# Mutations in a nanobody designed against a phage tail assembly protein

The target was a phage tail assembly protein from Streptomycetaceae, possibly a single domain of it. The modelled binding site was mostly helical, with some adjoining loop residues, and mixed hydrophobic with polar side chains.

Target sequence: MAKLNVADLRSEAATRYAALELETEDGRTIVLRNLLRLDDAARKTAQALLGAFAKKASGKGGKGKESTDDLAELDAQERAITDFLLLVADDTEALRDLLADFDLALKMALVEHWTEATQPGEAQRSAS

Starting nanobody: QVQLQESGGGLVQPGGSLRLSCAASGSITNRNAVGWYRQAPGKQREPVAISFGRGLLWYAEPVKGRFTISRDNAQNKVYLQMNSLKPEDTAVYYCWLRRYSDLFGSWGQGTQVTVSS

Folding the sequences together gives this model.
């Protein structure tokens, strides 16, 4: 029979399901956790936020027609991204303070880097 | 200007299967969100399945367990395997790609899926 120590299992999970460590300009580190390291309630919330972002990303069912609604939809996307990043952060207050200075482009870039860094089974990222 | 072209739609009986393919004219990377949206007659376009990077998948509740999105970044293709199809799945299905600089992403022309007895 195989034998498995729970402490060793915890260590394996911490290594296998890596987080993204975000180093701020003032030298602090904020950890954006792997989705698999969150509890069930947080994972369900994460899925709901991804769905909300997806619905707002679809626009009004057509492209090319400008309207003030496009700005409202961008604001909604930004809020969904912000809420998602805050959900996965180990220090919500520190991240909230940092994100106050981020525009949508930076928030999008951060969530994309988080996604690459925390993908289960991701072998290697290309050097950038 | 990435161009997207869907294929694989058609007429199928309830309970049947279809596989949609989407060919992109440009690169797809693990930083890009790719997915499938659908629009039924008289309804707004809605998300069906999205890959936020390689392993972070999202599915709409009505399709969970029946649809599977996959991507082949090396060939710039996105797929949607649709099993156990229902009449409620009848819609035009659109391939969608969001790159860092796109406000709402790029859309394909759509492919019709009709599920009818």
């Amino acid at each position: 029979m195989a034998k498995l120590n729970v402490a060793d299992l915890r260590s394996e999970a911490a290594t296998r399901y890596a987080a993204l460590e975000l180093e701020t300009e003032d030298g602090r580190t904020i950890v954006l956790r792997n989705l698999l390291r969150l509890d069930d309630a947080a994972r369900k919330t994460a899925q709901a936020l991804l769905g909300a972002f997806a619905k707002k990303a679809s626009g009004k069912g057509g492209k090319g027609k400008e309207s003030t609604d496009d700005l409202a939809e961008l604001d909604a996307q930004e809020r969904a991204i912000t809420d998602f990043l805050l959900l996965v952060a180990d220090d919500t207050e520190a991240l909230r303070d940092l994100l106050a200075d981020f525009d949508l482009a930076l928030k999008m870039a951060l969530v994309e880097h988080w996604t690459e860094a925390t993908q289960p089974g991701e072998a290697q990222r290309s050097a950038s | 200007q990435v161009q997207l072209q869907e294929s694989g739609g058609g007429l199928v009986q309830p309970g049947g299967s279809l596989r949609l393919s989407c060919a992109a004219s440009g690169s797809i990377t693990n930083r890009n969100a790719v997915g499938w949206y659908r629009q039924a007659p008289g309804k707004q376009r809605e998300p069906v399945a999205i890959s936020f990077g390689r392993g972070l998948l999202w599915y709409a509740e009505p399709v969970k367990g029946r649809f599977t999105i996959s991507r082949d970044n090396a060939q710039n293709k996105v797929y949607l395997q649709m099993n156990s199809l229902k009449p409620e799945d009848t819609a035009v299905y659109y391939c969608w790609l969001r790159r860092y600089s796109d406000l709402f992403g790029s859309w394909g022309q759509g492919t019709q899926v009709t599920v009818s007895s």

Numbering is sequential along each chain. All structures and outcomes were computed, and none was confirmed by experiment. Each variant was made from the best design so far and compared with it.

## L to M at position 56, F to I at position 104

Binder L56 in CDR2 packed against target L50 and W114, and its backbone hydrogen-bonded to Q119. Binder F104 in CDR3 lay against target D70, E73 and L74. Predicted binding was reduced, and no reliable pose emerged. Both replacements were hydrophobic, so shape may have mattered.

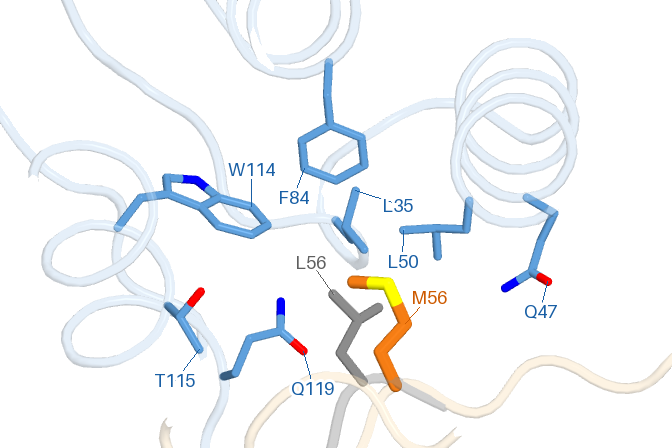
L to M at position 56 near target L50, W114 and Q119, with the old side chain gray, the new one orange and target residues blue. In every panel, a dashed line is a polar contact in that particular model; the text goes by what most predictions agree on, which may be fewer bonds.

## W to Q at position 58, G to A at position 105

Binder W58 in CDR2 rested on target L50 and G51, while G105 in CDR3 had no consistent contact. Predicted affinity fell sharply, and the binding mode became uncertain. Glutamine probably could not replace a broad ring lying over the helix at a glycine.

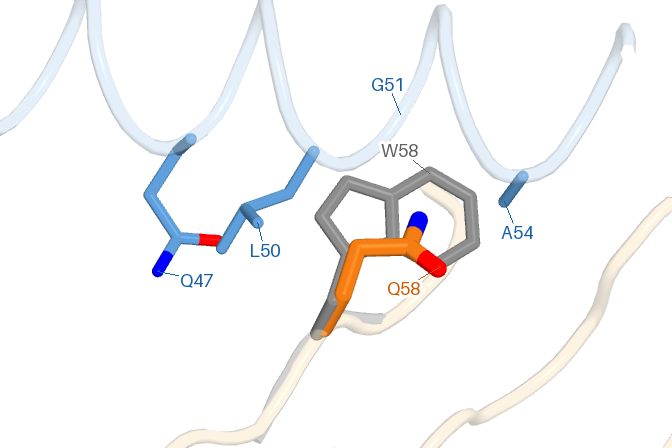
W to Q at position 58, overlaid on the earlier pose, near target L50 and G51.

## G to S at position 53, Y to F at position 100

Binder G53 in CDR2 grazed target T115 and Q119, and binder Y100 in CDR3 packed against A105, M108 and A109. The pair was predicted to be strongly deleterious. Without a dependable pose, the effects of adding one hydroxyl and removing another remained unexplained.

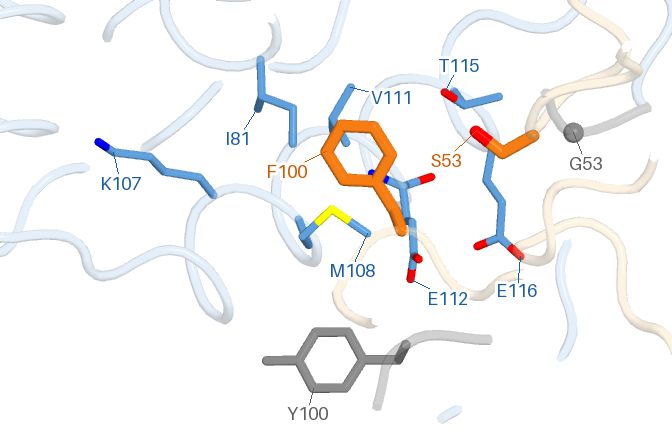
Both mutations, at positions 53 and 100, overlaid on the earlier pose near target M108, E112 and T115.

## R to K at position 31, W to T at position 58

Binder R31 in CDR1 touched target E112 and formed a salt bridge with E116, while W58 covered target L50 and G51. These mutations were expected to hurt badly, and the complex was poorly defined. Lysine kept the positive charge, making the lost tryptophan ring the likelier cause.

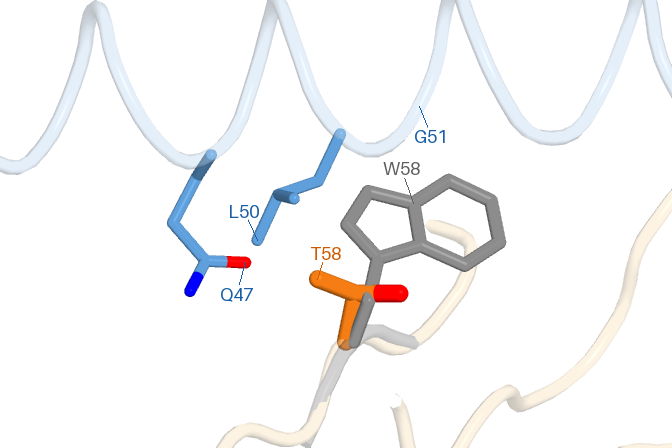
W to T at position 58, overlaid on the earlier pose, near target Q47, L50 and G51.

## Y to K at position 100, F to W at position 104

Binder Y100 lay on the target helix around M108, and F104 against target D70, E73 and L74. Predicted affinity fell, with no trustworthy pose. Lysine may have suited the nonpolar patch poorly, or tryptophan may have been too bulky.

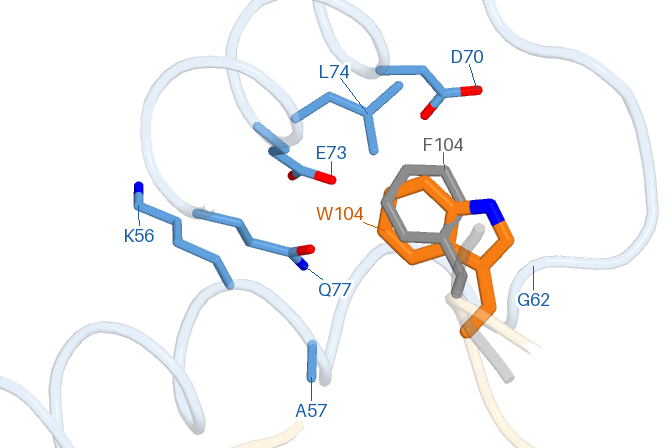
F to W at position 104, near target D70, E73 and L74.

## R to I at position 31, G to S at position 53

Binder R31 paired with target E116, and G53 brushed target T115 and Q119. Predicted binding was greatly reduced, and the nanobody could not be placed reliably. Isoleucine cannot form a salt bridge, although the serine may also have contributed.

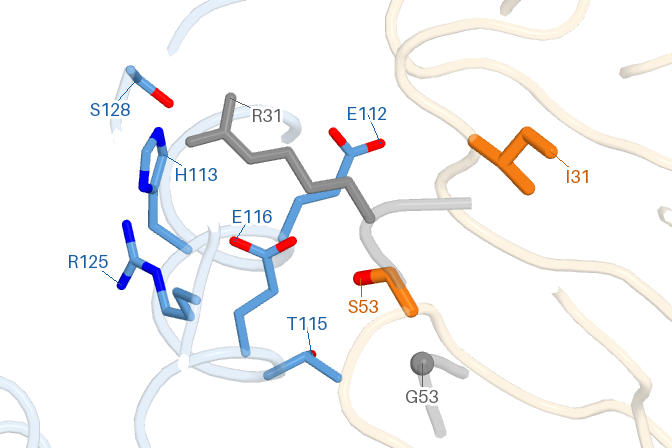
Both mutations, at positions 31 and 53, overlaid on the earlier pose near target E112, T115 and E116.

## F to N at position 52, R to Q at position 98

Binder F52 in CDR2 packed against target L50 and F53. Binder R98 in CDR3 hydrogen-bonded to target Q77 and touched M108. The variant was predicted to be very harmful and had no well-defined pose. The shorter amides plausibly sacrificed both aromatic packing and arginine's reach.

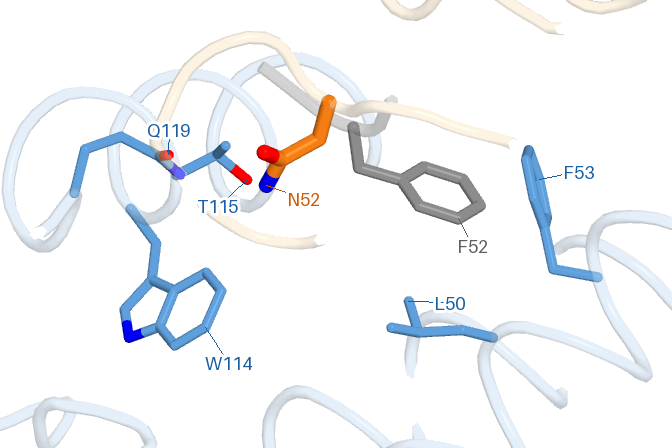
F to N at position 52, overlaid on the earlier pose, near target L50 and F53.

## G to A at position 53, F to Y at position 104

Binder G53 lightly touched target T115 and Q119, while F104 met target D70, E73 and L74. Predicted binding was essentially unchanged, and neither mutation was kept. Binder A53 made the same light contacts, and Y104 packed only on target E73. Both positions apparently tolerated a small addition.

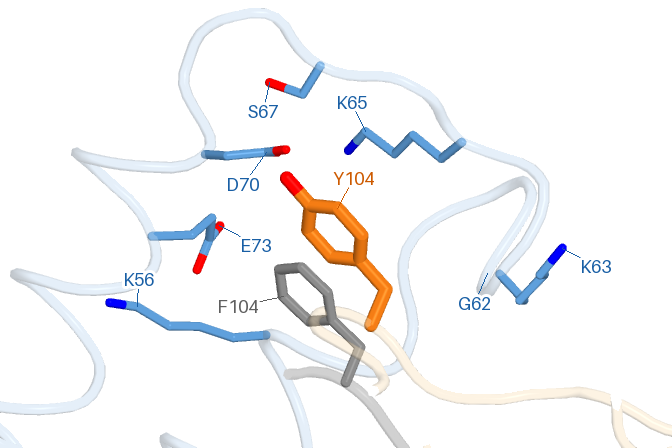
F to Y at position 104, near target D70 and E73.

## Y to R at position 100, G to Y at position 105

Binder Y100 contacted target A105, M108 and A109, whereas G105 had no stable partner. Predicted affinity dropped steeply, leaving the pose unresolved. Arginine may have packed poorly there, or replacing glycine may have distorted CDR3.

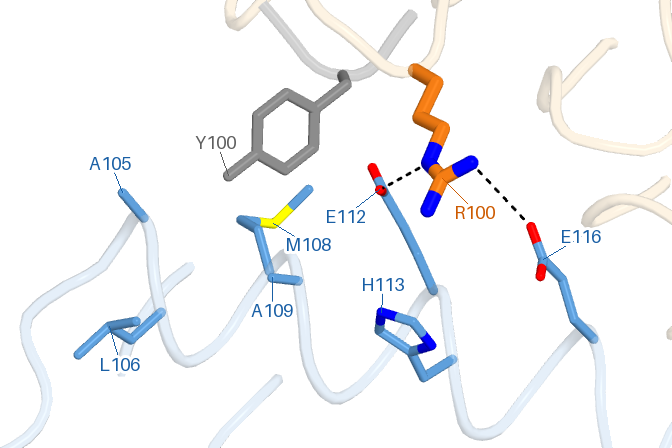
Y to R at position 100, near target A105, M108 and A109.

## N to S at position 30, R to G at position 54

Binder N30 in CDR1 hydrogen-bonded to target E122, and R54 in CDR2 grazed target Q119 and E122. Predicted binding was improved, making this the best design so far. Binder S30 now hydrogen-bonded to target E116, while G54 skimmed Q119, P120 and G121. Glycine may have let CDR2 settle against that loop, though the serine's new bond could also account for the gain.

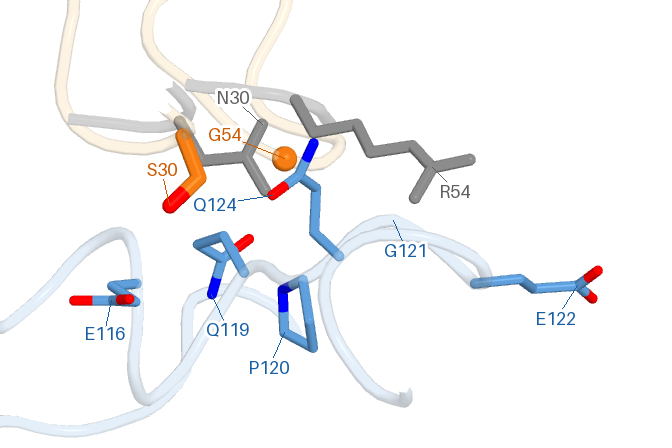
N to S at position 30 and R to G at position 54, near target E116, Q119 and E122.

## A to M at position 33, L to I at position 57

Binder A33 in CDR1 made no lasting contact, and L57 in CDR2 only brushed target Q47. The pair was predicted to be beneficial and was carried forward. Binder M33 reached target F53, I57 still brushed Q47, and binder I50 lost its packing on target A54. The longer methionine probably added useful hydrophobic contact, although it was not tested alone.

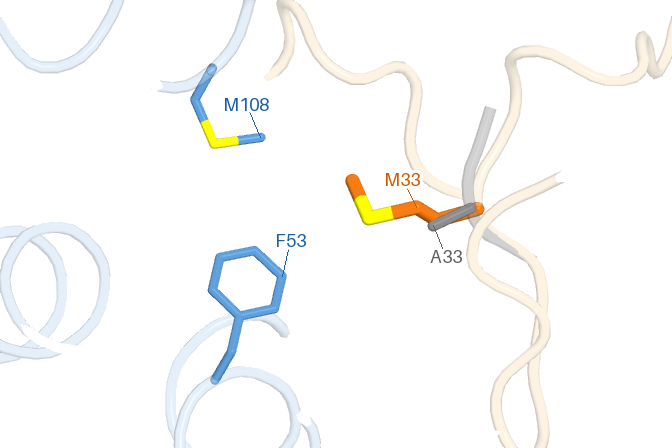
A to M at position 33, near target F53 and M108.

## G to D at position 54, R to S at position 98

Binder G54 skimmed target Q119 to G121, while R98 hydrogen-bonded to target Q77 and the backbone of A57. Predicted binding was much reduced, with no credible pose. Serine was probably too short to preserve those bonds, and aspartate may have fitted the loop poorly.

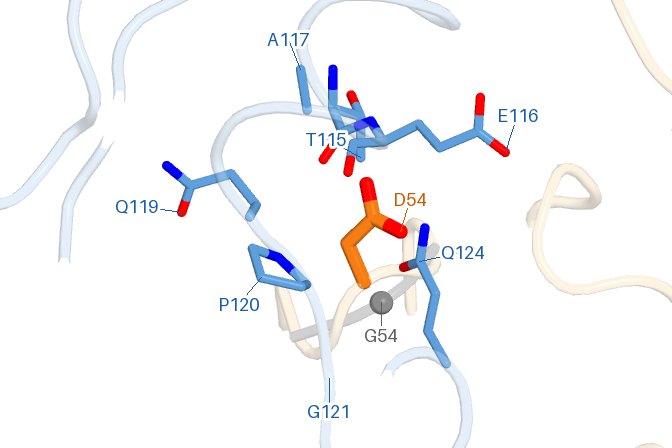
G to D at position 54, overlaid on the earlier pose, near target Q119, P120 and G121.

## N to T at position 32, Y to S at position 59

Neither binder N32 in CDR1 nor Y59 in CDR2 touched the target consistently. Predicted affinity rose, and both mutations were retained. Binder T32 still lacked a steady contact, and S59 grazed target Q47. The backbone of binder I57 gained a hydrogen bond to Q47, while binder W96 lost its packing on target A57. The benefit may have been indirect, through a repositioned CDR2.

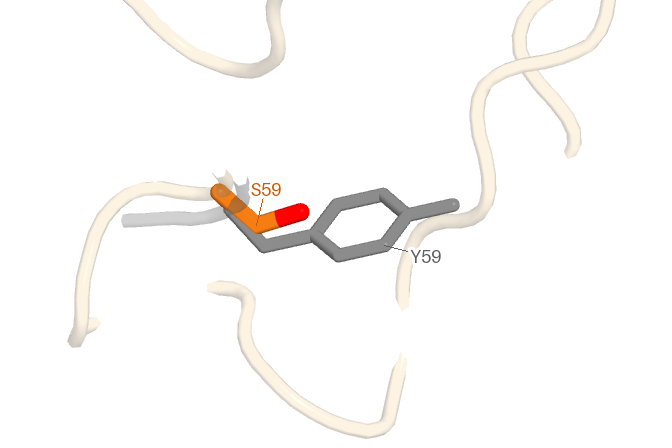
Y to S at position 59, with no target residue close enough to be drawn.

## W to G at position 58, Y to F at position 100

Binder W58 now covered target Q47, L50, G51 and A54 and hydrogen-bonded to the Q47 backbone. Binder Y100 packed against target M108, V111 and E112. The mutations were predicted to be highly deleterious, and the pose became unreliable. Removing the tryptophan side chain was the likelier cause, though the tyrosine hydroxyl may also have mattered.

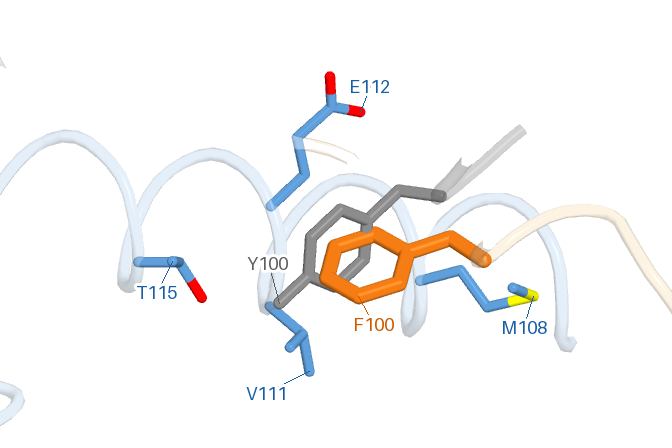
Y to F at position 100, near target M108, V111 and E112.

## G to H at position 54, L to Y at position 56

Binder G54 lay beside target Q119 to G121, and L56 nestled among target L50, W114, T115 and Q119. Predicted affinity fell substantially. Binder H54 packed on target Q119, while Y56 touched L35, W114, T115 and T118 and hydrogen-bonded to T118. However, position 56 no longer packed on target L50, and binder I57 lost its bond to Q47. The larger rings may have displaced CDR2, outweighing their new contacts.

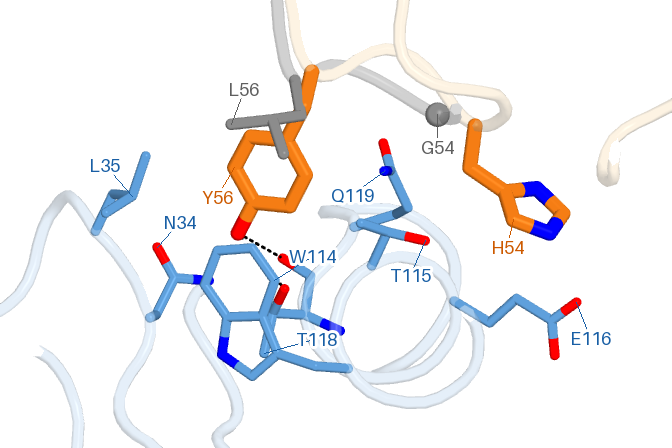
G to H at position 54 and L to Y at position 56, near target W114, T118 and Q119.

## F to R at position 52, L to Y at position 56

Binder F52 and L56 both packed on target L50, with F52 also meeting F53 and L56 meeting W114, T115 and Q119. The changes were expected to hurt severely, and no convincing pose was found. A charge and a larger ring probably disrupted this hydrophobic cluster.

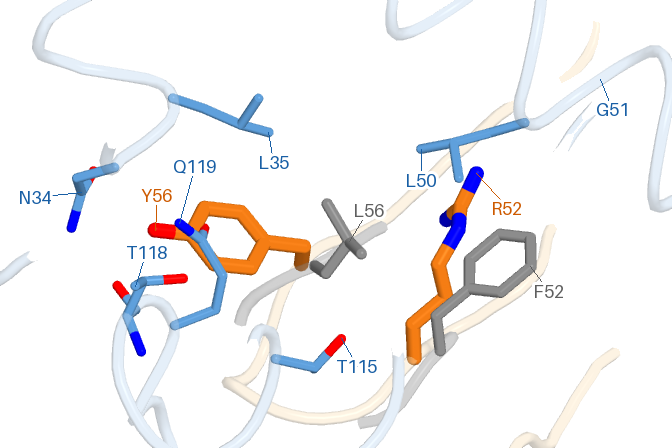
Both mutations, at positions 52 and 56, overlaid on the earlier pose near target L50, T115 and Q119.

## The final design

The best design overall carried S30, T32, M33, G54, I57 and S59. Its predicted binding was greatly improved over the start, and its interface was modelled with confidence.

Final sequence: QVQLQESGGGLVQPGGSLRLSCAASGSITSRTMVGWYRQAPGKQREPVAISFGGGLIWSAEPVKGRFTISRDNAQNKVYLQMNSLKPEDTAVYYCWLRRYSDLFGSWGQGTQVTVSS

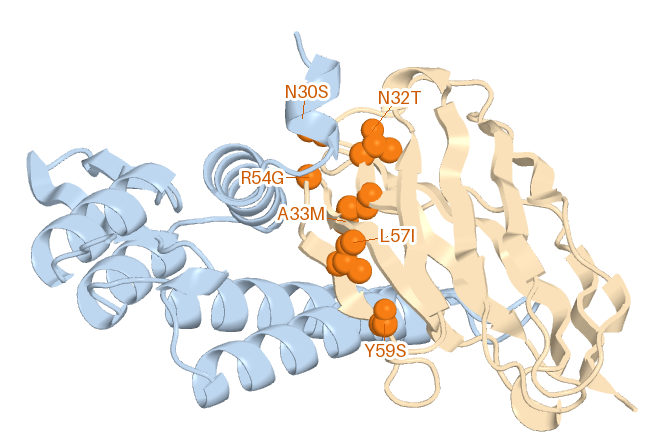
The final complex, with the target pale blue, the binder pale orange and the mutated side chains as orange spheres.

## What the predictions favored

The predictions favored a hydrophobic CDR2 face: binder F52, L56 and W58 around target L50, with backbone hydrogen bonds from G55 to target Q119 and from I57 to Q47. Binder Y100 packed on target M108, V111 and E112. Long, positive side chains suited positions 31 and 98, where arginines bonded to target E112 and Q77 in the final model. Framework residues Y37, R45, P47 and W107, never varied, met the target between A54 and S58.

Predicted gains came from residues that had been peripheral, including glycine at binder position 54 and methionine at 33. Every variant that replaced R31, F52, L56, W58, R98 or Y100 was predicted to bind less well, although paired mutations left individual effects uncertain. The predictions argued against stripping the aromatic rings, shortening the arginines or adding bulk at positions 54 and 56.